Scientist: The binder covers a stretch of strands and connecting loops on a PEP-CTERM sorting domain-containing protein from Deefgea.

The target sequence is MTEMKKTLLALALCASAGASNAAFTTVYSDVTSHWSDNSFVLELNNLPTTGLVNLGFDLNIIGSWDGNNGWGPDRFNVKVNDSLVFSEVFDHFGADTSFHPVAGSVIQQGSGWGTSIYNMSIQPTFQNLLVTGGKLKVEWFANGPIWQGGSDESFAVSNISVAVAPVPEPETYALMGLGLVGLLAARRRKHK

The starting minibinder is MPEPSLKVNIWTMRMDDGTWRVRVDDTERILDSDPPTTEEITTDDGIVVTIRVEGSNPTVIVD

Modelled complex:
């Protein structure tokens, strides 16, 4: 393993260990529900970190979401700070749902015009998100070729939480220093 | 940490007539979505919540 790969692995392990060993502190909590049939945006400013956050929420897939029927399925999507991090098909009539939730995270399985509810707080997708500038913008939205205007096809996002890792001062700065030294050492060896 | 917790309960629901019922903690408002409406509500703890509704698309900003 090269010095750079060891350094990157150590940084990843330290970040994971920092987040895992130090309890994330909830800095935003909203126990209610936000309905939309198009998009819902939450913007948190002045977050007390420029590091890792966990985003928690329950996803409610409401009504007659369709899978593949020739021209494209109904998709639910999430952007975090303008980066698409989640995009999956939900199908209440067939077997085209592309989302594979963590075991135990299906709160309710709907069909037809019913509602499916998922605990998204335990999906890895929304854990350890890197947030800079103290701002978290989340956009939850649905789309698809046939997603026009259906009050029968909608979603809700409920129980929203944002938790931040403590600033991992000694371990993180030490690891960053080791990474810089490793990069400098690799450059010297490259110049034989 | 400078701010250990932003605890605010924000509820948004579109009513049958196309207006939005929004609540920030114990403060409730009815917002028109066409034309779009924006409301700013400050909690007892000094958290400023801005809610904009446009059609079916609420935007919530927490400062």
């Amino acid at each position: 393993m090269t010095e750079m790969k060891k350094t990157l692995l150590a940084l990843a392990l330290c970040a994971s260990a920092g987040a895992s060993n130090a309890a994330f502190t909830t800095v935003y909590s909203d126990v209610t529900s936000h309905w939309s049939d198009n998009s819902f945006v939450l913007e948190l400013n002045n977050l007390p970190t420029t590091g890792l956050v966990n985003l928690g929420f329950d996803l409610n897939i409401i009504g007659s979401w369709d899978g593949n029927n020739g021209w494209g399925p109904d998709r639910f999507n999430v952007k975090v700070n303008d980066s698409l991090v989640f995009s999956e098909v939900f199908d209440h009539f067939g077997a085209d749902t592309s989302f594979h939730p963590v075991a135990g995270s299906v709160i309710q399985q709907g069909s037809g015009w019913g509602t499916s509810i998922y605990n998204m707080s335990i999906q890895p997708t929304f854990q350890n998100l890197l947030v800079t500038g103290g701002k978290l913008k989340v956009e939850w939205f649905a789309n698809g070729p046939i997603w026009q205007g259906g009050s029968d096809e909608s979603f809700a996002v409920s129980n929203i939480s944002v938790a931040v890792a403590p600033v991992p001062e000694p371990e993180t700065y030490a690891l960053m220093g080791l990474g810089l030294v490793g990069l400098l050492a690799a450059r010297r060896r490259k110049h034989k | 940490m400078p701010e250990p917790s932003l605890k605010v309960n924000i509820w948004t629901m579109r009513m049958d007539d196309g207006t939005w019922r929004v609540r920030v903690d114990d403060t409730e408002r009815i917002l028109d979505s066409d034309p779009p409406t924006t409301e700013e509500i400050t909690t007892d703890d000094g958290i400023v919540v801005t809610i904009r509704v446009e059609g079916s698309n609420p935007t919530v900003i927490v400062d």

How do they fit together?

Colleague: The binder's first strand runs along target Val27 to Trp35, and its sixth along target Asn38 to Asn45, pairing through backbone hydrogen bonds. All structures and binding effects here are computed, and none is measured. Each design makes its swaps in the best design so far and is compared with it.

Scientist: How would you rate valine 8 to isoleucine with proline 58 to threonine: helps, hurts or neutral?

Colleague: Predicted to help, so both carry forward. In the sixth strand, Thr58 gives up proline's packing on target Phe40 but bonds to the backbone of Ser39 as well as Val41. Unlike proline, threonine has a backbone NH to donate, which may extend the pairing. In the first strand, Ile8 keeps the bond to target Ser29, though it and binder Val62 lose contact with target Tyr28.

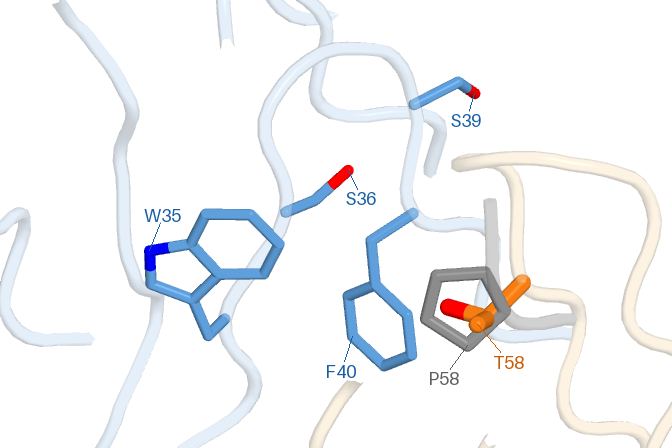
Proline 58 to threonine near target Trp35, Ser36, Ser39 and Phe40, with the old side chain gray, the new orange and target residues blue. Throughout, dashed lines are the polar contacts of just the one model drawn; the description keeps to bonds found in a majority of the models.

Scientist: What is your estimate for isoleucine 8 to proline with asparagine 57 to aspartate?

Colleague: Weaker binding, by this estimate. Pro8 loses the backbone bond to target Ser29, as does binder Leu6, suggesting that proline disrupts the pairing. Asp57, in the sixth strand, keeps asparagine's hydrogen bonds to target Asn38 and Ser39.

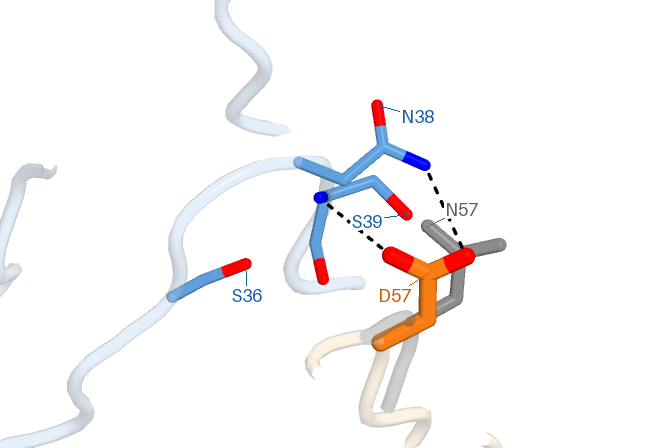
Asparagine 57 to aspartate beside target Ser36, Asn38 and Ser39.

Scientist: Stronger binder, weaker binder or no change: methionine 1 to glutamine with tryptophan 11 to tyrosine?

Colleague: A stronger binder in prediction, and both swaps stay. In the first strand, Trp11 only grazes the target, whereas the smaller Tyr11 rests on its Ser33. Binder Thr12 gains a backbone bond to target Trp35, Asn9 meets target Thr32, and Val62 regains target Tyr28. Neither residue at the binder's tip holds a steady contact.

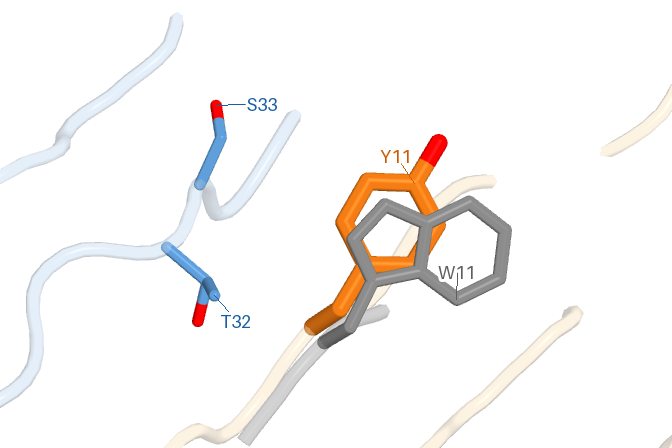
Tryptophan 11 to tyrosine beside target Thr32 and Ser33.

Scientist: Good or bad for binding: serine 5 to valine with isoleucine 10 to lysine?

Colleague: Very bad, as modelled. Ser5, in the opening loop, hydrogen-bonds to target Thr26 and Val27, and valine loses both bonds. Lys10 makes a salt bridge with target Asp30, but binder Thr12 loses its backbone bonds to target Ser33 and Trp35. The charge pair apparently cannot make up for frayed pairing.

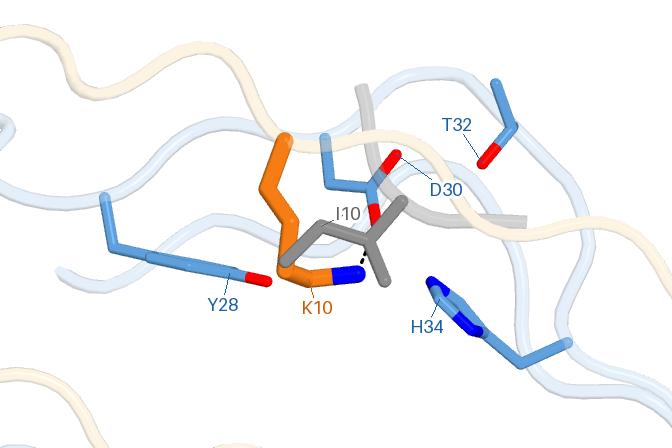
Isoleucine 10 to lysine among target Tyr28, Asp30, Thr32 and His34.

Scientist: Will valine 60 to isoleucine with valine 62 to glycine let the binder engage more strongly?

Colleague: No, far less strongly by prediction, with no reliable placement on the target. These sixth-strand valines cover a hydrophobic patch: Val60 on target Phe40 and Leu42, Val62 on Tyr28 and Leu44. Glycine removes a side chain and loosens the strand, while isoleucine may crowd its site.

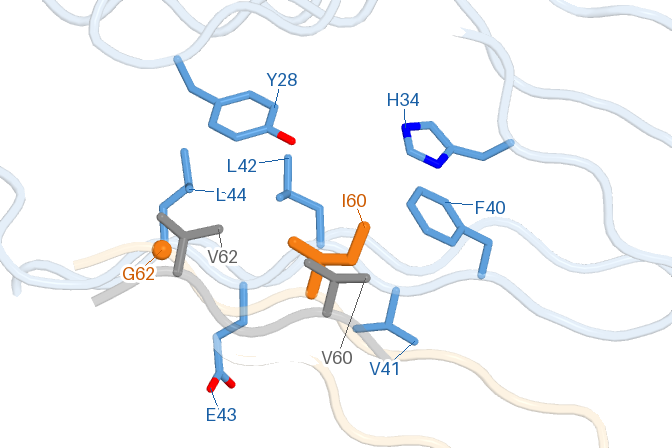
Valine 60 to isoleucine and valine 62 to glycine near target Tyr28, Phe40, Leu42 and Leu44.

Scientist: Would proline 4 to alanine with isoleucine 10 to leucine help or hurt?

Colleague: They are expected to hurt. Pro4, in the opening loop, lies against target Thr26 and Ser29, while alanine holds no lasting contact. Leu10 preserves isoleucine's contacts with target Asp30, Thr32 and His34, although neighbouring Tyr11 slips off target Ser33. Lost packing may be the cost.

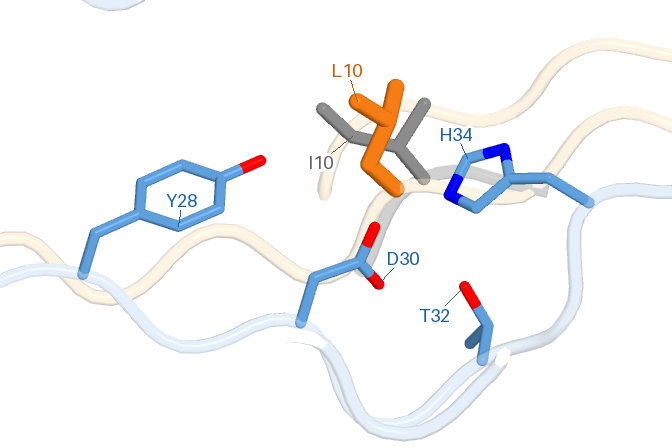
Isoleucine 10 to leucine among target Tyr28, Asp30, Thr32 and His34.

Scientist: How do you rate isoleucine 8 to valine with isoleucine 61 to threonine?

Colleague: Neutral in prediction, so neither is adopted. Both residues at position 8 touch target Tyr28 and pair with Ser29. In the sixth strand, Thr61 still lies against target Glu43 and adds a hydrogen bond to it. All these side chains are beta-branched, a shape that suits strands.

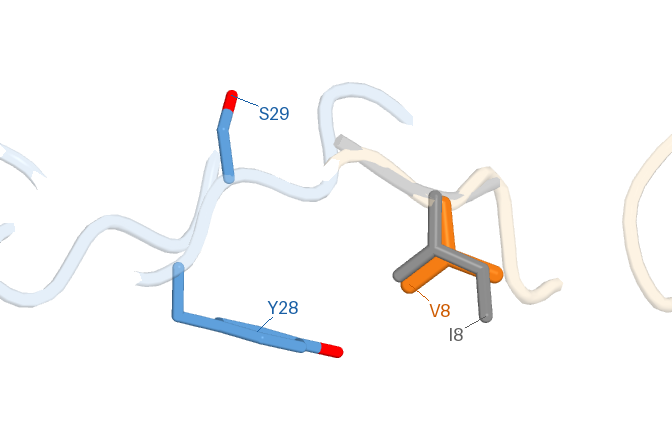
Isoleucine 8 to valine beside target Tyr28 and Ser29.

Scientist: Does serine 56 to asparagine with valine 60 to aspartate strengthen, weaken or preserve binding?

Colleague: Weakens it greatly, by this estimate, leaving no trustworthy pose. Ser56, in the loop before the sixth strand, normally hydrogen-bonds to target Asp37. Asp60 would bring a charge against target Phe40 and Leu42, probably the larger problem.

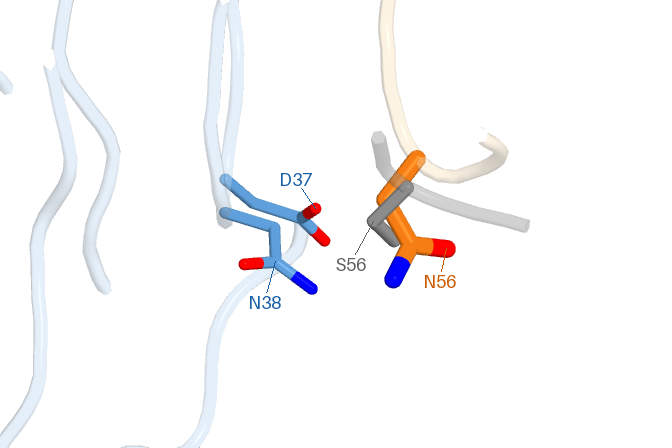
Serine 56 to asparagine beside target Asp37 and Asn38.

Scientist: Where would you place methionine 13 to glutamine with asparagine 57 to lysine: stronger, weaker or unchanged?

Colleague: Among the weaker predicted binders. First-strand Met13 lies on target Trp35, a contact that polar glutamine fails to hold. Lys57 touches target Ser39 but gives up the hydrogen bond to Asn38. Either loss could matter.

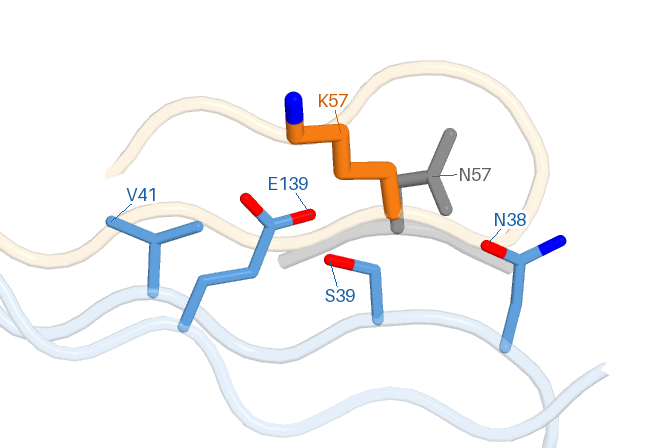
Asparagine 57 to lysine near target Asn38, Ser39, Val41 and Glu139.

Scientist: Is isoleucine 8 to lysine with valine 62 to leucine good or bad?

Colleague: The prediction is very bad. Lys8 loses target Tyr28 and Ser29, and binder Leu6 loses both its backbone bonds, so a charge seems ill suited beside that aromatic ring. Leu62 retains valine's contacts and adds a hydrogen bond to target Asn45.

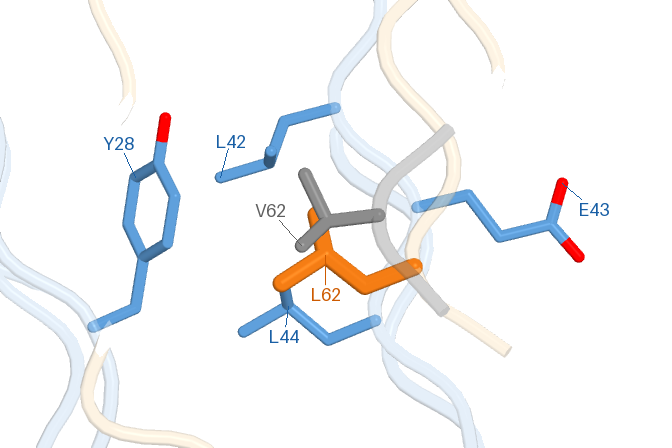
Valine 62 to leucine near target Tyr28, Leu42, Glu43 and Leu44.

Scientist: Will serine 5 to alanine with asparagine 57 to glutamate tighten the binder's hold?

Colleague: No, the computed hold is much weaker. Ala5, lacking serine's hydroxyl, loses the bonds to target Thr26 and Val27. The longer Glu57 no longer bonds to target Asn38. Packing by binder Ile8 and Tyr11 goes too, suggesting wider loosening.

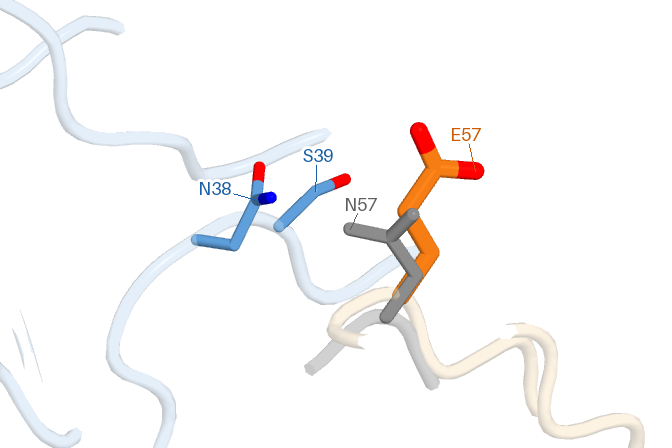
Asparagine 57 to glutamate beside target Asn38 and Ser39.

Scientist: Would tyrosine 11 to phenylalanine with aspartate 63 to methionine help or hurt the interaction?

Colleague: Hurt considerably, as predicted. Phe11 lacks only a hydroxyl, yet no longer settles on target Ser33. At the sixth strand's end, Met63 loses aspartate's hydrogen bond to target Asn45. Both sites may prefer a polar group.

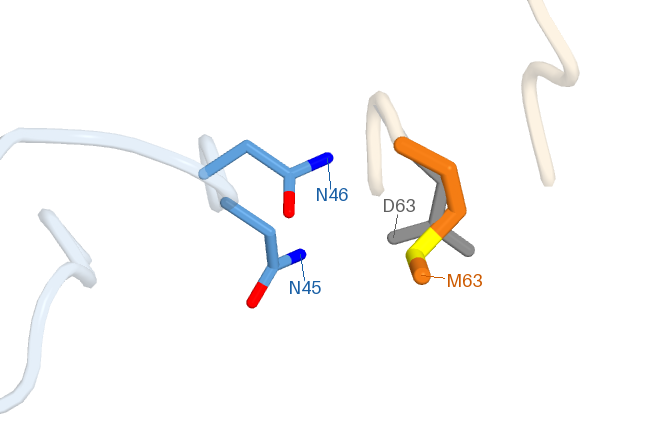
Aspartate 63 to methionine beside target Asn45 and Asn46.

Scientist: What rating goes to serine 56 to alanine with aspartate 63 to glutamate?

Colleague: They hurt badly in the prediction. Ala56 has no hydroxyl to offer target Asp37. Glu63 keeps the charge but loses the bond to target Asn45, so length may matter there too. Several first-strand contacts also disappear.

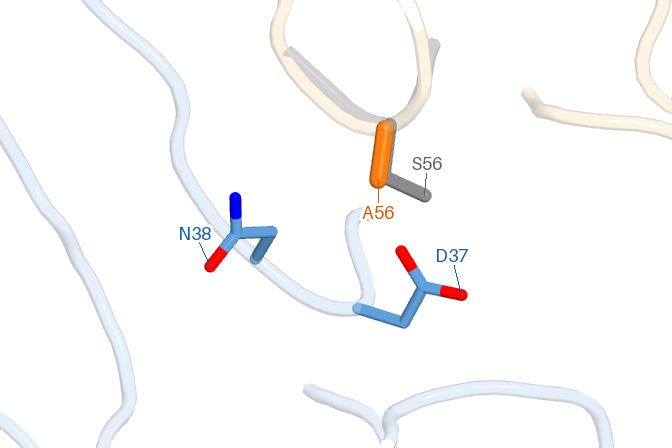
Serine 56 to alanine beside target Asp37 and Asn38.

Scientist: Your best estimate for leucine 6 to phenylalanine with valine 60 to alanine?

Colleague: Much weaker binding is expected. In the first strand, Phe6 still touches target Tyr28 but loses leucine's backbone bonds to Val27 and Ser29. Ala60 keeps its backbone pairing but loses target Phe40 and Leu42. One seems too bulky, the other too small.

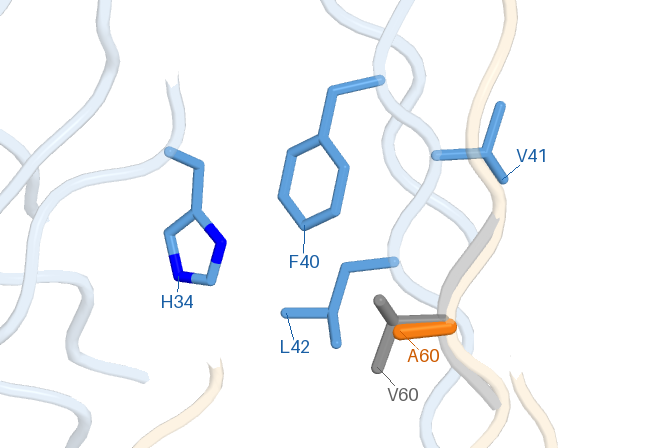
Valine 60 to alanine near target His34, Phe40, Val41 and Leu42.

Scientist: Stronger, weaker or no change for glutamate 3 to leucine with aspartate 25 to glutamate?

Colleague: A stronger predicted binder, and both carry forward. Glu3, in the opening loop, has no steady partner, whereas Leu3 nestles against target Val27 and Pro48. That added hydrophobic contact is the likely reason, since binder loop position 25 makes no steady contact either way.

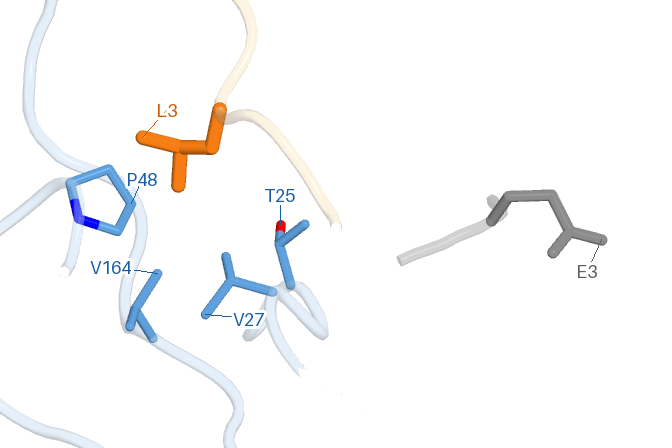
Glutamate 3 to leucine near target Thr25, Val27, Pro48 and Val164, with the old binder laid onto the new pose.

Scientist: Good or bad: glutamine 1 to valine with isoleucine 8 to glutamine?

Colleague: Very bad, by prediction. Position 1 still has no partner. Gln8 loses both target Tyr28 and Ser29, and binder Ile10 loses its bond to target Asp30. Even an uncharged polar residue seems a poor fit at position 8.

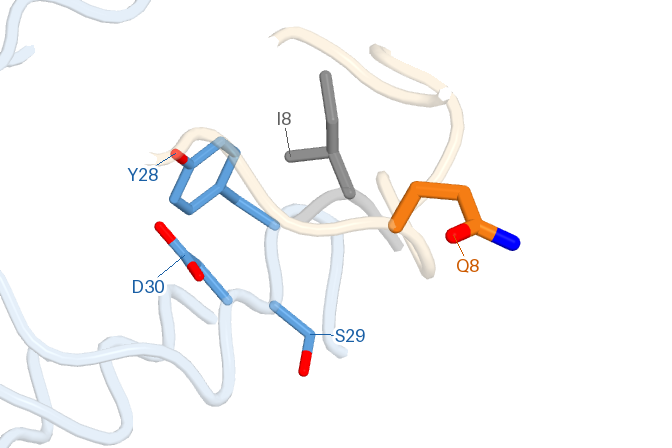
Isoleucine 8 to glutamine beside target Tyr28, Ser29 and Asp30.

Scientist: Will threonine 12 to serine with valine 62 to leucine make the binder engage more strongly?

Colleague: No, far less strongly as modelled. First-strand Ser12 keeps the bonds to target His34 and Trp35 but drops the one to Ser33, perhaps because serine favors strands less than threonine does. Leu62 matches valine's contacts, so the contacts hardly explain so large a fall.

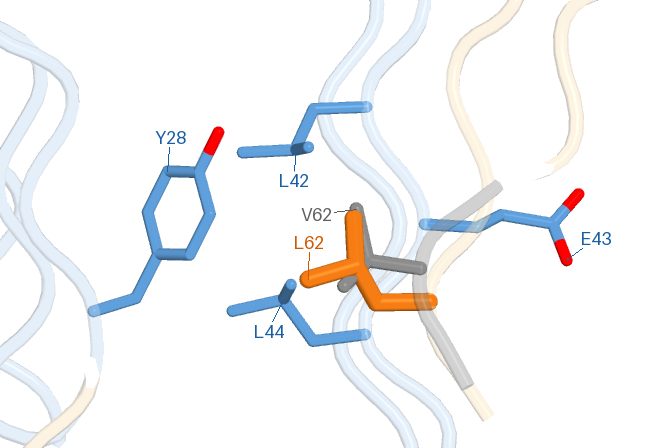
Valine 62 to leucine near target Tyr28, Leu42, Glu43 and Leu44.

Scientist: Would tyrosine 11 to serine with valine 60 to lysine help or hurt?

Colleague: They are predicted to hurt greatly, and no dependable pose emerges. Serine removes the ring that rests on target Ser33, and lysine would bring a long, charged side chain to target Phe40 and Leu42, plausibly spoiling that hydrophobic contact.

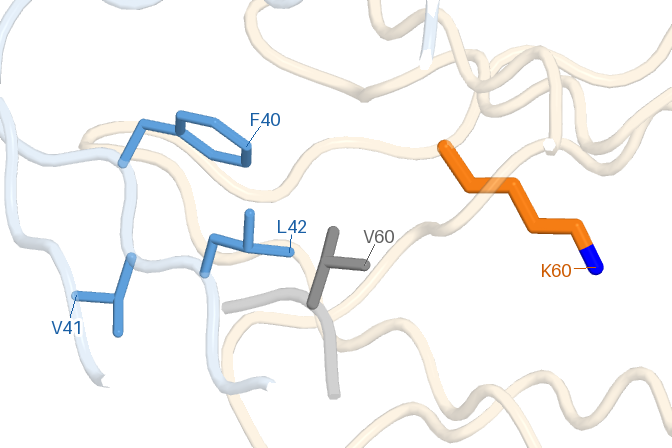
Valine 60 to lysine near target Phe40, Val41 and Leu42, with the variant laid onto the earlier design's pose.

Scientist: Which design comes out best overall?

Colleague: The one carrying Gln1, Leu3, Ile8, Tyr11, Glu25 and Thr58. It is predicted to bind far better than the start, with a confidently modelled interface.

Its sequence is QPLPSLKINIYTMRMDDGTWRVRVEDTERILDSDPPTTEEITTDDGIVVTIRVEGSNTTVIVD

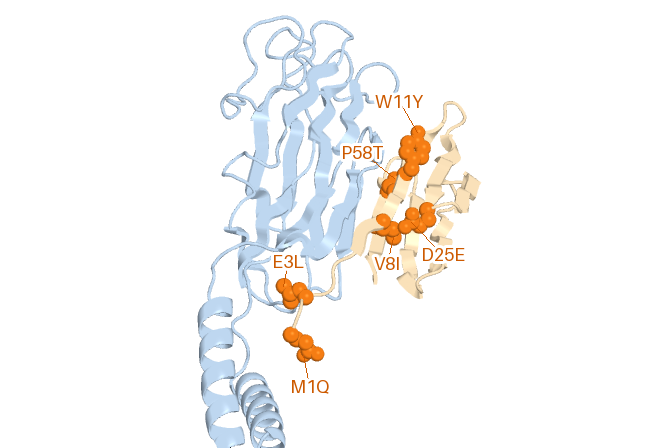
The final complex, with the target pale blue, the binder pale orange and side chains that differ from the start as orange spheres.

Scientist: So what does this target want from a binder?

Colleague: Swaps come in pairs, so individual roles are inferred, but the predictions favor two well-paired strands with closely fitting hydrophobic side chains. That means Leu6 and isoleucine or valine at position 8 against target Tyr28, with Val60 and Val62 covering target Phe40, Leu42 and Leu44. Leu3 extends the coverage to target Val27 and Pro48, while Ile10, Tyr11 and Met13 lie on target His34, Ser33 and Trp35.

They also favor threonine at binder positions 12 and 58 for backbone pairing, and short polar residues at the edges: Ser5, Ser56, Asn57 and Asp63. They argue against proline, lysine or glutamine at position 8, charge at 60, resizing either valine, and lengthening or removing those polar side chains.